The nanobody studied here covers a mixed surface on the molybdopterin synthase sulfur carrier subunit from Arcobacteraceae: a largely hydrophobic patch of β-strands, flanked by an arginine-bearing helix and acidic loops. Nothing was tested in a laboratory; all structures and binding effects are a model's predictions.

Target: MAKVYIPRTLRLFTNGDFEIILGGEKISDVVSNLVGKYQDLENYIFTNEGRLKSFVNIYLNEEDIKRLDNLETKVYDDDKILLVPSITD

Starting nanobody: QVQLQESGGGLVQPGGSLRLSCAASGDISKFIENGWYRQSPGKQRELVATIEFGGFTYHVYSVKGRFTISRENAKNAWYLQMNSLKPEDTGVYYCHANTFRYGNSWGQGTQVTVSS

Residues are numbered sequentially along each chain, not by an antibody scheme. Swaps are always in the binder, and each step is compared with the working design, the best so far.

## Step 1: F53L+N98L

F53 in CDR2 lies against target Y59, L82 and V84, while N98 in CDR3 hydrogen-bonds to target E19. Is this variant's predicted binding stronger or weaker? Stronger, so it becomes the working design.

L53 keeps the same partners and L98 settles against target F18. The hydrogen bonds from binder E33 to target Y5 and binder T50 to target R8 disappear. Better hydrophobic fit may outweigh the lost polar bonds, though neither swap can be credited alone.

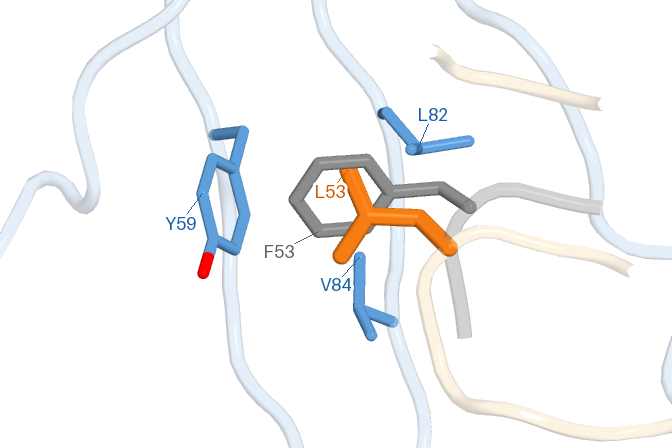
F53L beside target Y59, L82 and V84, with the old side chain gray, the new one orange and the target's residues blue. In every panel, a dashed line is a polar contact in that particular model; the text goes by what most predictions agree on, which may be fewer bonds.

## Step 2: F56Q+F100V

F56 in CDR2 touches target T9 and I87. F100 in CDR3 spans target N61, E62, K80 and L82, and its backbone hydrogen-bonds to K80. Would these swaps make the modelled binding worse or better? Far worse.

The binder shifts, leaving Q56 without a steady partner and V100 against target Y59, E62 and L82. New polar bonds to the target's helix do not compensate. Valine may be too small to replace the ring.

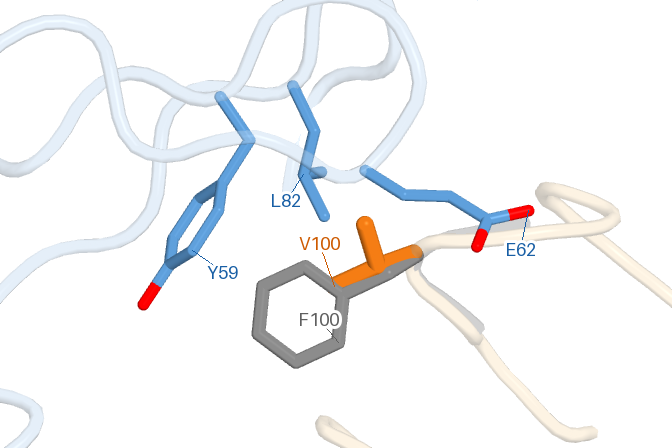
F100V near target Y59, E62 and L82, with the old binder laid onto the new pose.

## Step 3: L98M+F100S

L98 rests on target F18, and F100 covers the patch around target K80. If we make both swaps, do we lose predicted affinity? Yes, a great deal.

No reliable pose emerges, so new contacts are unknown. Small, polar serine plausibly leaves bare the surface that the ring covered.

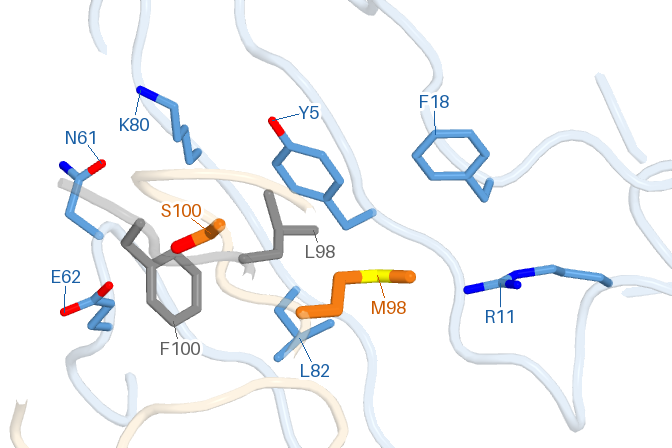
F100S and L98M, with target Y5, F18, E62, K80 and L82.

## Step 4: Y58S+L98Y

Y58 in CDR2 leans on target R8, and L98 on target F18. What do these swaps do to computed binding? It becomes weaker.

Y98 touches target Y5 and hydrogen-bonds to E19, but S58 has no lasting contact and binder L53 leaves target L82. An aromatic ring pairs well with arginine, so losing Y58 may contribute.

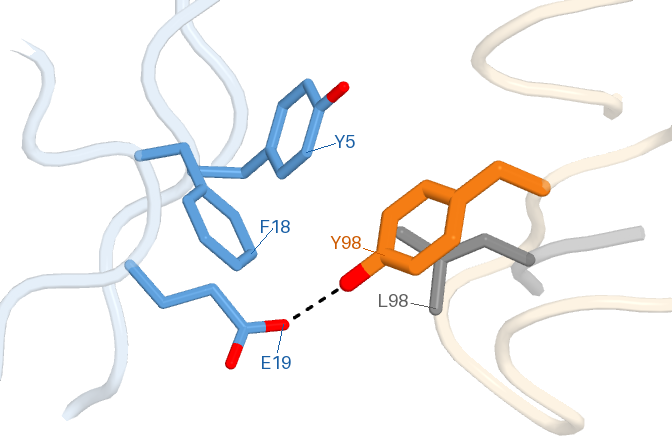
L98Y among target Y5, F18 and E19.

## Step 5: E33D+Y58R+L98I

E33 in CDR1 forms a salt bridge with target R8, which Y58 also touches; L98 meets target F18. Is binding preserved in the prediction? No, it is greatly reduced.

The binder's placement is uncertain. Shortening the acid and putting a positive charge near the target's arginine could both be unfavorable.

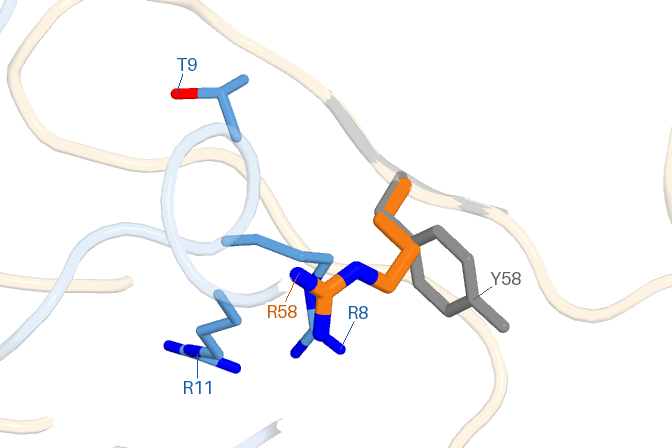
Y58R near target R8, T9 and R11, with the variant laid onto the earlier pose.

## Step 6: I32H+T50V+E52D

I32 in CDR1 sits on target Y5 and L82. In CDR2, T50 grazes target R8, while E52 contacts P7 and R8 and hydrogen-bonds to R8's backbone. Which word fits this variant's modelled binding, stronger or weaker? Weaker.

In a different pose, H32 touches target L82 and V84, V50 meets R8, and D52 has no steady partner. Aspartate may be too short to reach the helix backbone.

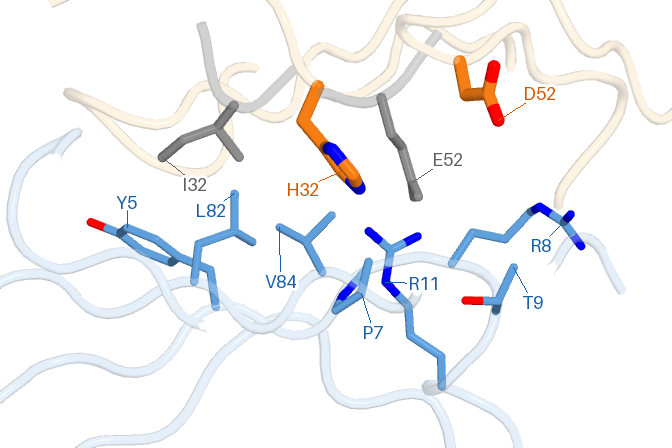
I32H and E52D, with target Y5, P7, R8, L82 and V84.

## Step 7: N34M+G55W+F56Q

N34 in CDR1 and G55 in CDR2 have no regular target contact; F56 touches target T9 and I87. Should we expect worse or better binding? Better, and all three swaps join the working design.

Q56 both touches and hydrogen-bonds to target T9, an amide suiting threonine's hydroxyl. W55 only brushes target I87 and M34 stays off the interface, so contacts explain little of their roles. F56Q also appeared in step 2, making F100V the likelier cause of that loss.

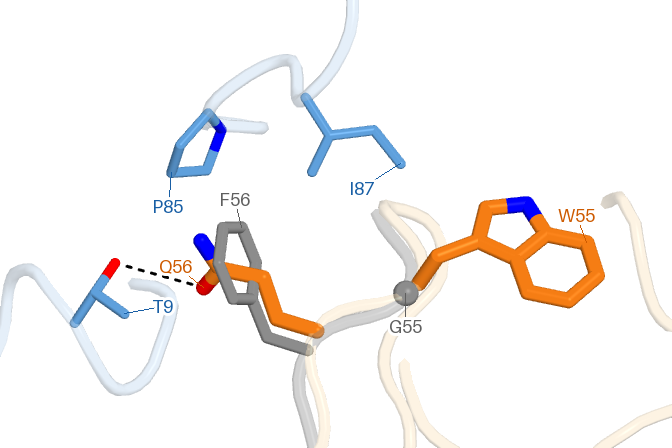
F56Q and G55W near target T9, P85 and I87.

## Step 8: K30N+L53I+L98Y

K30 in CDR1 lies against target E62, L53 covers target Y59, L82 and V84, and L98 now touches target Y5 as well as F18. Do these swaps cost predicted affinity? Yes, it falls sharply.

The model cannot place the binder convincingly. Removing a positive charge beside the target's acidic loop might hurt, as might reshaping either leucine.

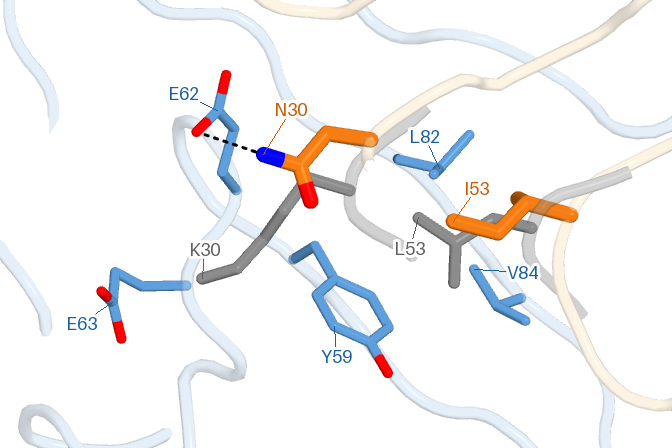
L53I and K30N, with target Y59, E62, E63, L82 and V84.

## Step 9: I32V+T50Y+Q56I

I32 contacts target Y5 and L82, T50 just reaches target R8, and Q56 bonds to target T9. What is the consequence for modelled binding? It becomes much weaker.

No dependable pose is available to explain this. Isoleucine cannot make glutamine's hydrogen bond, and tyrosine at 50 could crowd the helix.

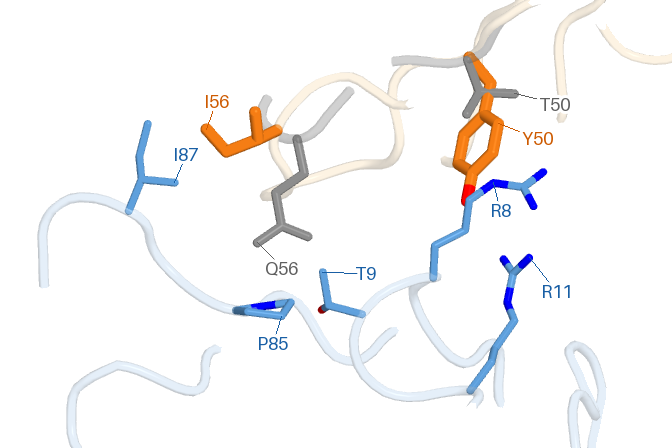
Q56I and T50Y near target R8, T9 and R11, with the variant laid onto the earlier pose.

## Step 10: I32L+L98F+R101K

I32 and L98 share target Y5 and also touch L82 and F18, respectively. R101 in CDR3 skims target E62. Does computed binding survive these swaps? No, it drops steeply.

The complex has no trustworthy arrangement. Each swap keeps its chemical class, which hints that shape matters here too.

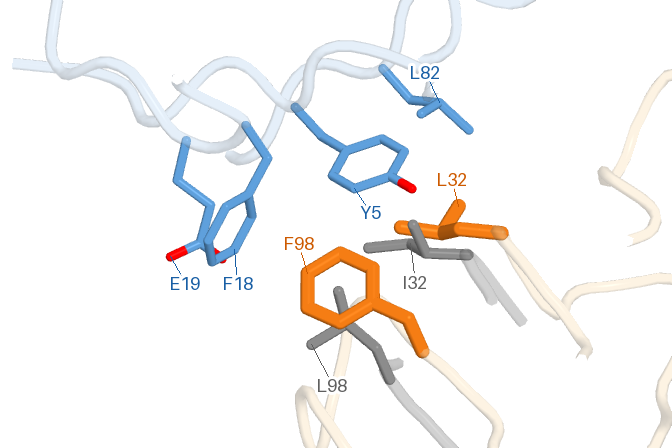
L98F and I32L, with target Y5, F18, E19 and L82.

## Step 11: E33D+L53W+F100W

E33 now forms salt bridges with target R8 and R11. L53 sits on the target's strands, and F100 on target N61, E62, K80 and L82. Is predicted binding stronger or weaker? Much weaker.

W53 keeps leucine's partners and W100 adds target Y5 and Y59, but the pose shifts. D33 bridges only to R11. Binder E52 trades its backbone hydrogen bond for a salt bridge to target R8, and binder K30 leaves target E62. The larger rings may push the binder out of register.

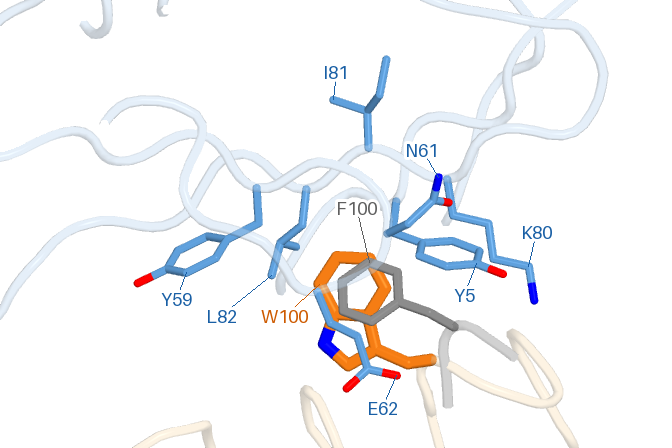
F100W among target Y5, Y59, N61, E62, K80 and L82.

## Step 12: L98F+F100L

L98 meets target Y5 and F18, while F100 occupies the patch around target K80 and L82. Would exchanging their side chains make expected binding worse or better? Far worse.

The binding mode is unresolved. Composition is unchanged, so where the ring sits appears to matter.

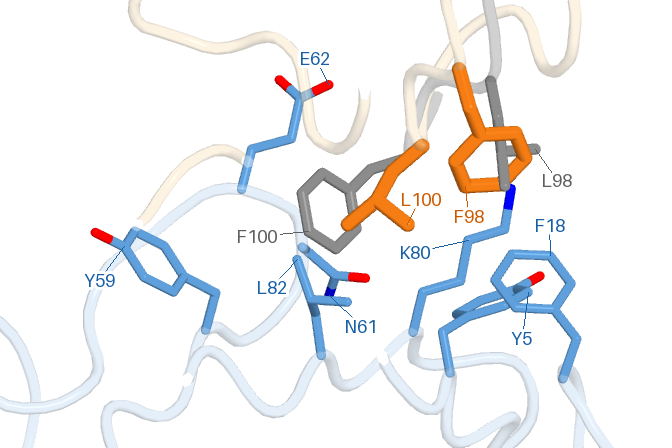
F100L and L98F, with target Y5, F18, E62, K80 and L82.

## Step 13: W55G+Q56G+N104E

W55 brushes target I87, Q56 bonds to target T9, and N104 in CDR3 has no steady contact. Do we lose affinity in the model? Yes, it falls.

G55 still grazes I87, but neither G56 nor E104 engages the target consistently. Losing the bond to T9 is a plausible cause, and adjacent glycines may loosen the loop.

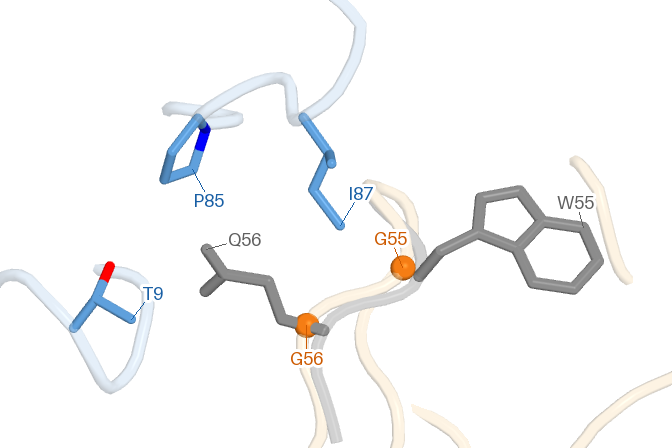
Q56G and W55G near target T9, P85 and I87.

## Step 14: Q56I+Y58D

Q56 holds target T9, and Y58 rests against target R8. How does predicted binding respond? It weakens greatly.

No credible pose results. Aspartate might seem a natural partner for arginine, but any attraction apparently cannot offset giving up both the ring and the amide.

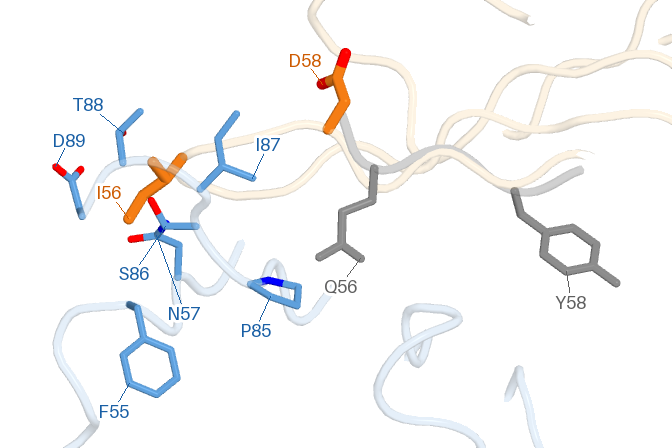
Q56I and Y58D, with target F55, N57 and P85 through D89, the variant laid onto the earlier pose.

## Step 15: F31W+L53F+Q56F

F31 in CDR1 has no stable target contact. L53 touches target Y59, L82 and V84, and Q56 bonds to target T9. Is modelled binding preserved? No, it is heavily reduced.

The pose is too doubtful to read. Both CDR2 swaps restore starting residues, perhaps undoing earlier gains, though W31 may also contribute.

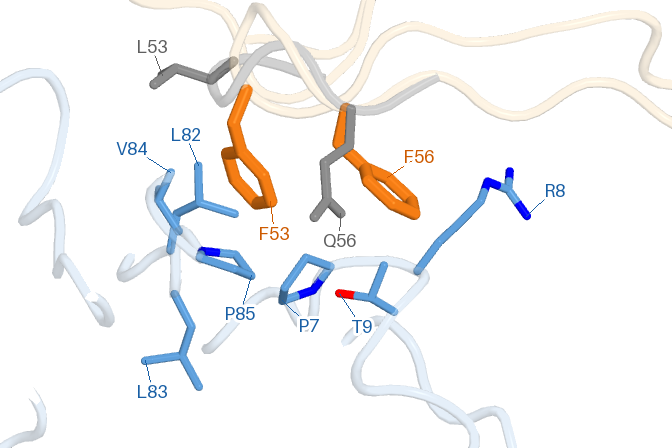
L53F and Q56F near target R8, T9, L82 and V84, with the variant laid onto the earlier pose.

## Step 16: L53F+W55G+Q56F

L53 covers the target's strand patch, W55 skims target I87, and Q56 bonds to target T9. Is this variant expected to bind more strongly or more weakly? Far more weakly.

F53 keeps leucine's partners, G55 loses contact, and F56 touches target R8 and T9 without the hydrogen bond. Binder E52 gains a salt bridge to target R11, to no net benefit. M34 and L98 remain, so the three CDR2 changes appear important as a group.

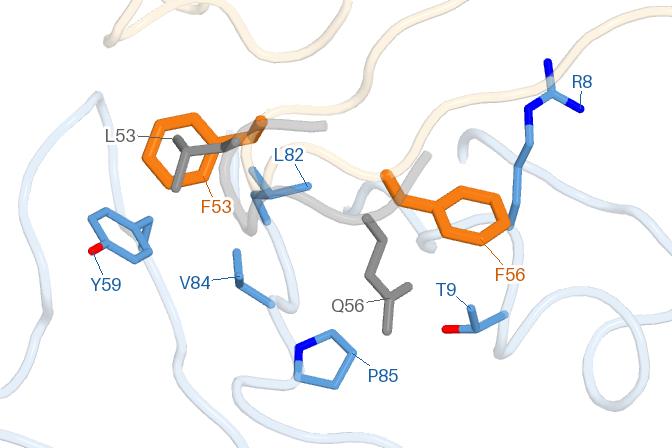
L53F and Q56F, with target R8, T9, Y59, L82 and V84.

## What this target wants

The best design comes from step 7 and carries N34M+F53L+G55W+F56Q+N98L. It is predicted to bind far better than the start, with moderate confidence in its interface.

Final nanobody: QVQLQESGGGLVQPGGSLRLSCAASGDISKFIEMGWYRQSPGKQRELVATIELGWQTYHVYSVKGRFTISRENAKNAWYLQMNSLKPEDTGVYYCHALTFRYGNSWGQGTQVTVSS

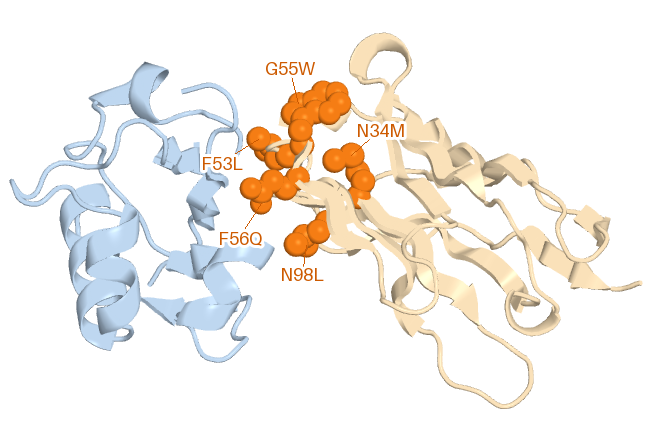
The final complex, with the target pale blue, the binder pale orange and the changed side chains as orange spheres.

Every step combined swaps, so individual preferences are inferences. On the target's strands and nearby loops, the predictions favor hydrophobic side chains of a particular shape: binder I32 on Y5 and L82, binder L53 on Y59, L82 and V84, binder L98 on Y5 and F18, and binder F100 across N61, E62, K80 and L82. Binder K30 lies beside target E62.

At the target's helix, they favor long polar side chains and a ring: binder E33 for salt bridges to R8 and R11, binder E52 for R8's backbone, binder Q56 for T9, and binder Y58 against R8. W55 and M34 are retained, though their separate value is unknown.

The predictions argue against shortening the glutamates, replacing Y58 or F100, putting rings at 53 or 98, and removing the hydrogen-bonding side chain at 56. They favor close fit over extra bulk.